User: What surface of the target, a bacterial HIT domain protein, does the binder cover?

Target: MEESCQICRKAKEEIGKSSYYLFETEHFRVRHSDETKIAGYLIIEAKRHFLDLSMAKPEETAEFGEVLAKTTKAVRQATKPMRVYTFSLAEAVPHFHMHVIPRQEDMPKRYVGRGIMSYPLNPPLDCQSRESVSLSITRAFKSL

Starting binder: QPTWEVVLTPVEEGAEFDKDAEEIKEAVEEADKSGLVSARELITLKGPEGEDVPVIIEVRRVN

Reply: It covers the edge of the target's Leu22–Glu24 strand, adjoining loops and the helix bearing Glu131 and Lys142. The binder's second strand pairs with that edge through backbone hydrogen bonds. Every structure and outcome here is computed, with no experiment behind it. Each round is compared with the incumbent, the best design so far.

User: Binder Glu41 forms a salt bridge with target Lys142. Does binding survive E41N intact?

Reply: Yes, predicted binding is about level, and the incumbent stays. Asn41 hydrogen-bonds to Lys142 and also rests against the target's Thr138 and Arg139, so a neutral polar group apparently suffices.

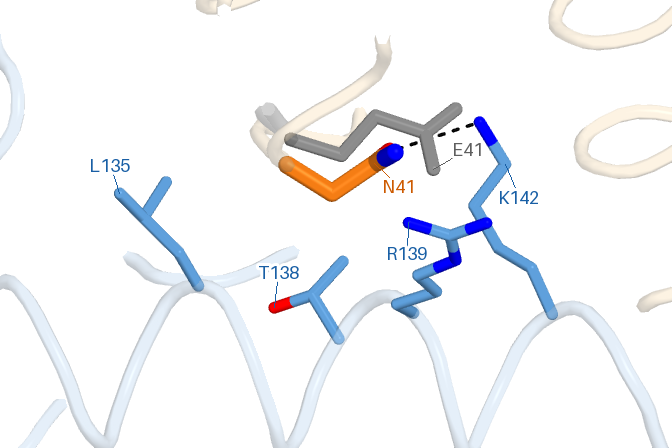
E41N near target Thr138, Arg139 and Lys142, with the old side chain gray, the new one orange and target residues blue. Throughout, dashed lines are the polar contacts of just the one model drawn; a bond that most other predictions lack is treated as absent in the text.

User: Binder Leu36 lies against target Phe23, Phe141 and Lys142, Ala39 grazes Phe23, and Arg40 pairs with Leu22's backbone and Glu131's charge. Is binding gained or reduced with L36Q/A39M/R40H?

Reply: Greatly reduced, the prediction says, and no reliable binding arrangement emerges. Losing a hydrophobic contact or a salt bridge could be responsible, as could crowding at position 39.

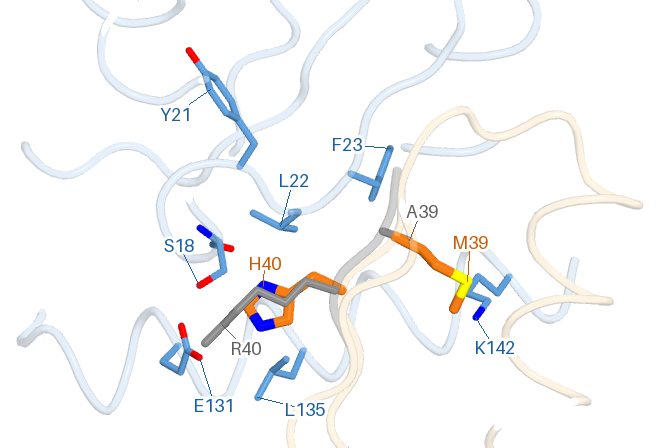
R40H and A39M overlaid on the incumbent's pose, near target Leu22, Phe23 and Glu131.

User: Binder Ile56 just brushes target Glu131. Could I56E cost the binder some of its grip?

Reply: Yes, the modelled grip loosens. Glu56 sits close to Glu131, and the two negative charges probably repel.

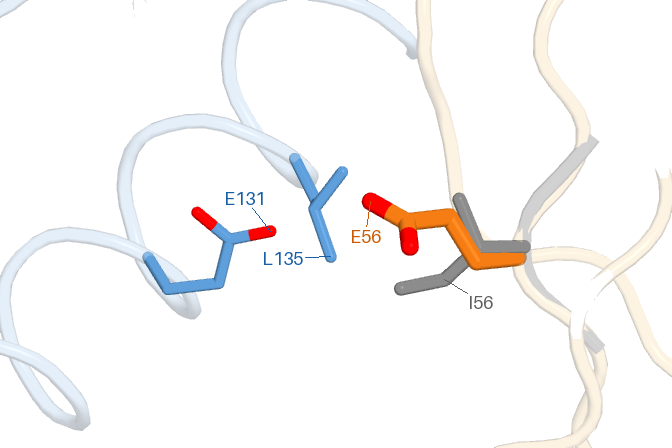
I56E beside target Glu131 and Leu135.

User: Binder Ser34 hydrogen-bonds to target Lys70 through its own backbone, and also to Lys142's backbone. Does binding survive S34Y intact?

Reply: No, it is predicted to weaken sharply, and the binder cannot be placed with confidence. This spot on its helix probably has no room for a ring.

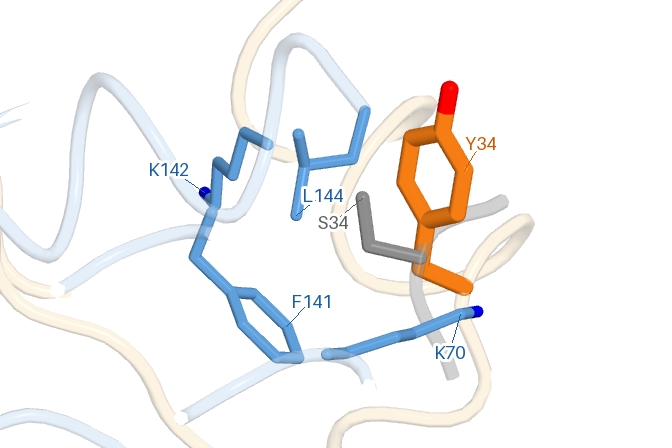
S34Y among target Lys70, Phe141 and Lys142.

User: Binder Ser38 touches target Glu24, and their backbones hydrogen-bond. Is binding gained or reduced with S38F?

Reply: Gained, in the prediction, making this the incumbent. Phe38 keeps the backbone pairing and spreads over the target's Tyr21, Leu22, Phe23 and Glu24, probably burying surface that serine leaves exposed.

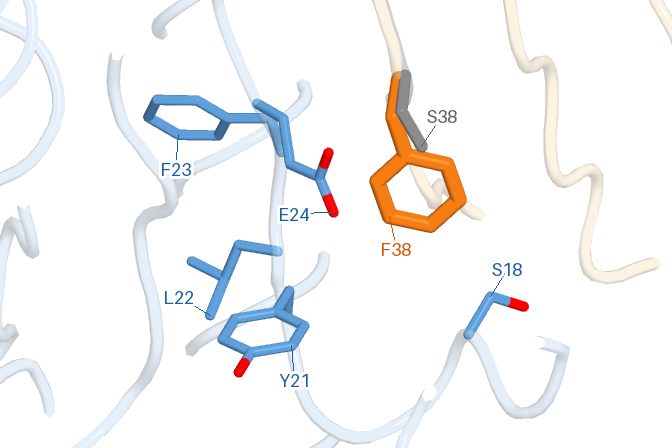
S38F beside target Tyr21, Leu22, Phe23 and Glu24.

User: Binder Ala27 starts out with a backbone hydrogen bond to target Lys142, and Phe38 covers Tyr21 through Glu24. Could A27W/F38L cost some grip?

Reply: Yes, the computed grip loosens drastically, leaving no trustworthy pose. Tryptophan may crowd the interface and leucine may cover too little, but this round cannot separate them.

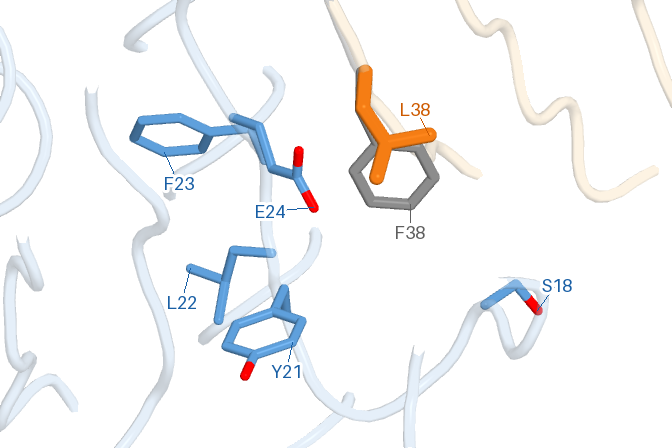
F38L near target Tyr21, Phe23 and Glu24.

User: Binder Ile24 has no lasting target contact, Ser34 meets Lys70, Phe141 and Lys142, and Phe38 covers the strand edge. Does binding survive I24V/S34A/F38S intact?

Reply: No, predicted binding weakens. Val24 stays clear of the target, Ala34 keeps the bond to Lys70 and leans on Lys142, and Ser38 reaches only Glu24. The missing ring is the likeliest cause, given the earlier S38F result.

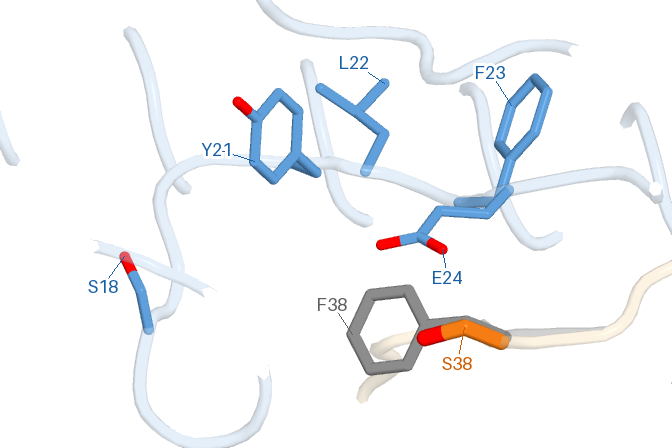
F38S near target Tyr21, Leu22 and Glu24.

User: Binder Phe38 lies across target Tyr21 through Glu24, Ala39 skims Phe23, and Arg60 forms a salt bridge with Glu24. Is binding gained or reduced with F38K/A39V/R60M?

Reply: Reduced, as modelled. Lys38 hydrogen-bonds to target Lys17's backbone and Val39 presses on Phe23, while Met60 finds no stable partner. Those additions seemingly cannot replace the ring and the salt bridge.

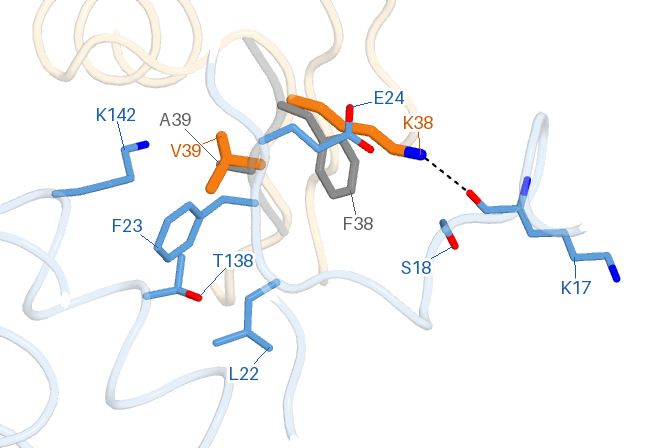
F38K and A39V near target Lys17, Phe23 and Glu24.

User: Binder Leu36 touches target Phe23 and Phe141, and Leu42's backbone hydrogen-bonds to Arg139. Could L36F/L42N cost some grip?

Reply: Yes, the predicted grip loosens greatly. Phe36 keeps both partners and adds Lys142, and Asn42 retains the backbone bond, but binder Ser34 loses its hydrogen bonds to Lys70 and Lys142. The larger ring may displace the binder's helix, though Asn42 could share the blame.

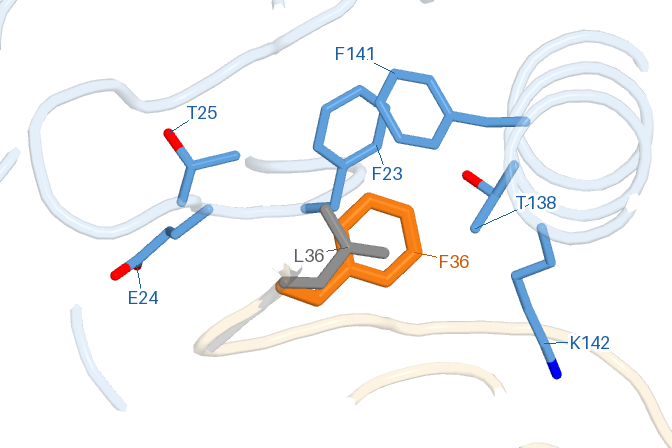
L36F near target Phe23, Phe141 and Lys142.

User: Binder Val7 and Glu26 have no consistent contact with the target. Does binding survive V7K/E26K intact?

Reply: Yes, and it is predicted to improve, so both swaps join the incumbent. Lys7 merely grazes target Ser18, Lys26 has no lasting partner, and binder Leu42 loses its bond to Arg139. The contacts don't explain the gain.

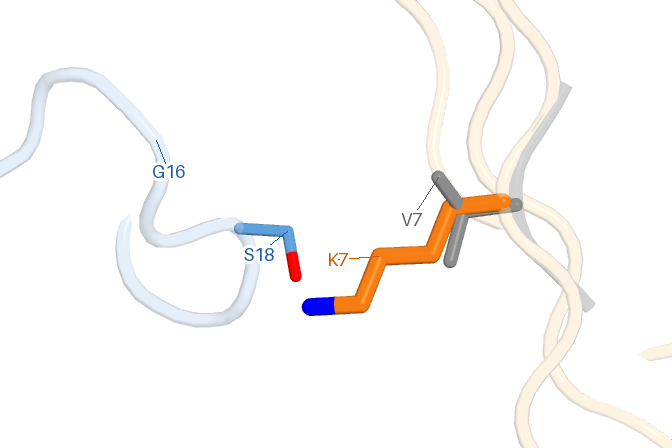
V7K near target Gly16 and Ser18.

User: Binder Gln1 has no steady partner, Ser34 meets target Lys70, Phe141 and Lys142, and Glu41 forms salt bridges with Arg139 and Lys142. Is binding gained or reduced with Q1N/S34A/E41S?

Reply: Gained, by the computation, and all three carry forward. Asn1 remains uninvolved, while Ala34 keeps the Lys70 bond and nestles against Phe141 and Lys142. Ser41 hydrogen-bonds to Lys142, which now pairs with binder Glu30 and releases binder Ala27. Smaller side chains may let this region settle more snugly, but no single swap can be credited.

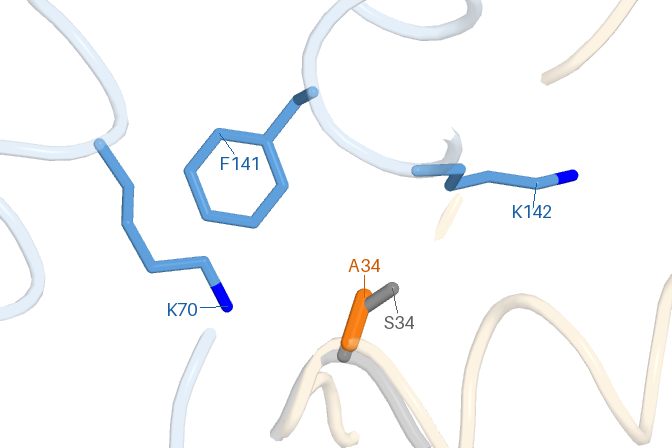
S34A among target Lys70, Phe141 and Lys142.

User: Binder Ser41 hydrogen-bonds to target Lys142. Could S41L cost some grip?

Reply: Yes, the expected grip is far looser. Leu41 touches target Thr138 instead, and binder Ala34 loses contact with Phe141. Glutamate, asparagine and serine can all offer Lys142 a polar partner, and leucine's inability to do so probably matters.

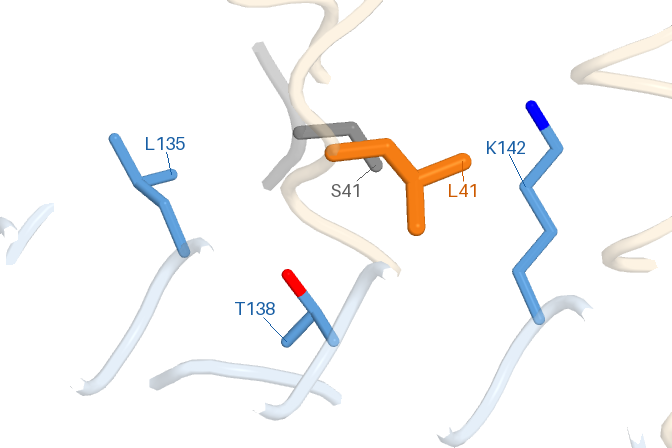
S41L near target Leu135, Thr138 and Lys142.

User: Binder Phe38 now touches target Ser18 as well as Tyr21 through Glu24. Does binding survive F38L alone intact?

Reply: No, modelled binding weakens severely. Leu38 holds only Glu24, binder Arg60 loses its salt bridge to that residue, and binder Leu42 leaves target Leu135. Being hydrophobic is apparently not enough without the ring's flat shape and reach.

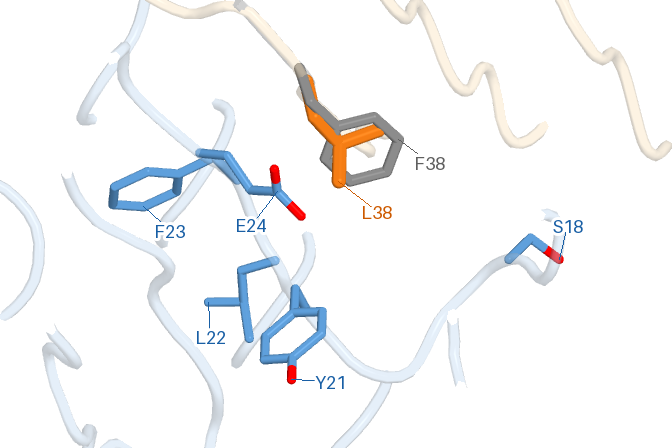
F38L beside target Ser18, Tyr21 and Glu24.

User: Binder Lys33 has no regular partner, Phe38 spans the strand edge, and Ser41 bonds to target Lys142. Is binding gained or reduced with K33N/F38S/S41E?

Reply: Much reduced, in the prediction. Asn33 stays free and Ser38 retains only Glu24. Glu41 regains a salt bridge to Lys142, but binder Glu30 loses its own, and contacts with target Ser18 and Leu135 disappear. Removing the ring probably contributes, though the other swaps may too.

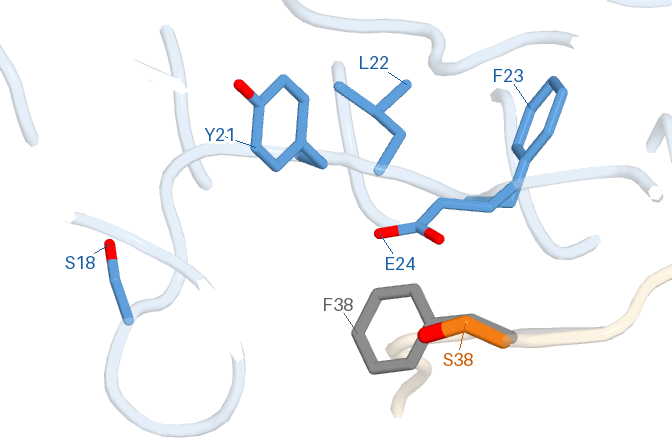
F38S beside target Ser18, Tyr21 and Glu24.

User: Binder Phe38 rests on target Ser18 and Tyr21 through Glu24. Could F38A cost some grip?

Reply: Yes, the computed grip loosens, though less than with leucine. Ala38 keeps only Glu24, and binder Glu30 loses its salt bridge to target Lys142. Uncovered surface again seems responsible, and leucine's branched shape may add an awkward fit that alanine avoids.

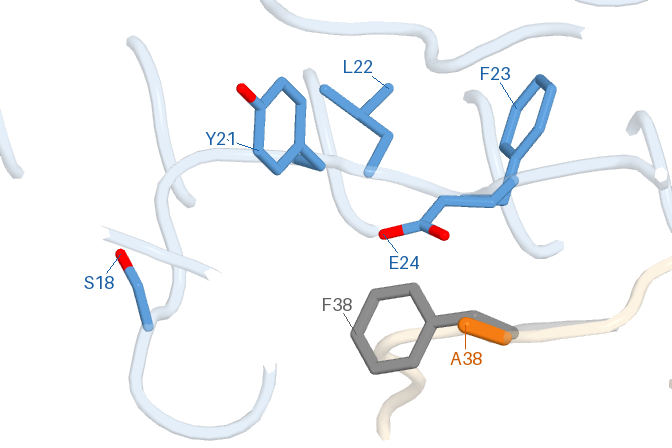
F38A near target Tyr21, Phe23 and Glu24.

User: Binder Glu30 pairs with target Lys142, Phe38 covers the strand edge, and Arg40 meets Ser19, Leu22 and Glu131. Does binding survive E30F/F38Q/R40L intact?

Reply: No, predicted binding drops steeply, and no dependable pose remains. Two salt-bridging side chains and the ring go at once, so their shares are unknown.

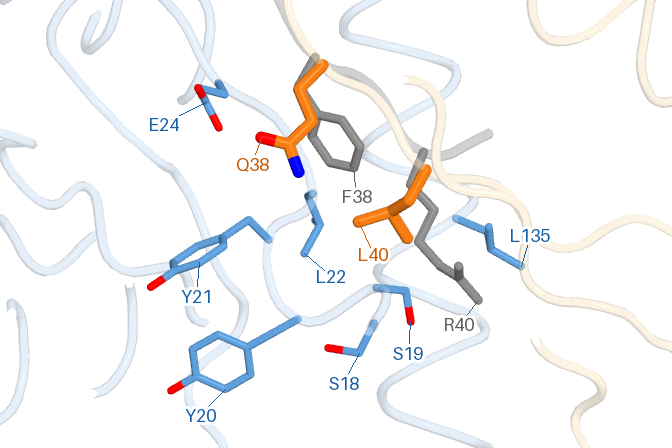
R40L and F38Q near target Ser19, Tyr21, Leu22 and Glu24.

User: Which design is best overall?

Reply: The one carrying Q1N/V7K/E26K/S34A/S38F/E41S. It is predicted to bind far better than the start, with a confidently modelled interface.

Final binder: NPTWEVKLTPVEEGAEFDKDAEEIKKAVEEADKAGLVFARSLITLKGPEGEDVPVIIEVRRVN

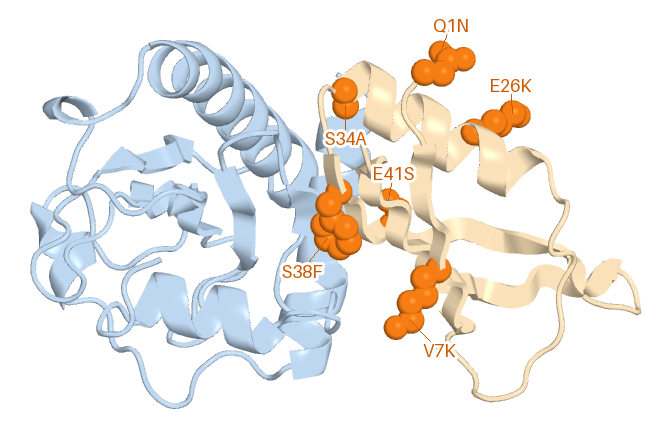
The whole final complex, with the target pale blue, the binder pale orange and side chains that differ from the start as orange spheres.

User: What does this target want from a binder?

Reply: The predictions favor a strand whose Val37, Phe38 and Arg40 pair backbones with target Glu24 and Leu22. Phenylalanine at 38 has the clearest support, beating serine, leucine and alanine in single swaps.

Near target Phe141 and Lys142, they favor a small residue at binder position 34, leucine at 36 and a polar residue at 41. Binder Leu42 and Ile56 supply hydrophobic cover for target Leu135.

The best design also matches charges: binder Arg40, Arg60 and Arg61 meet target Glu131, Glu24 and Glu26, and binder Glu30 meets Lys142, although none of these pairs is tested alone. The predictions argue against a bulky ring at 34, leucine at 41, a negative charge at 56 and giving up the ring at 38.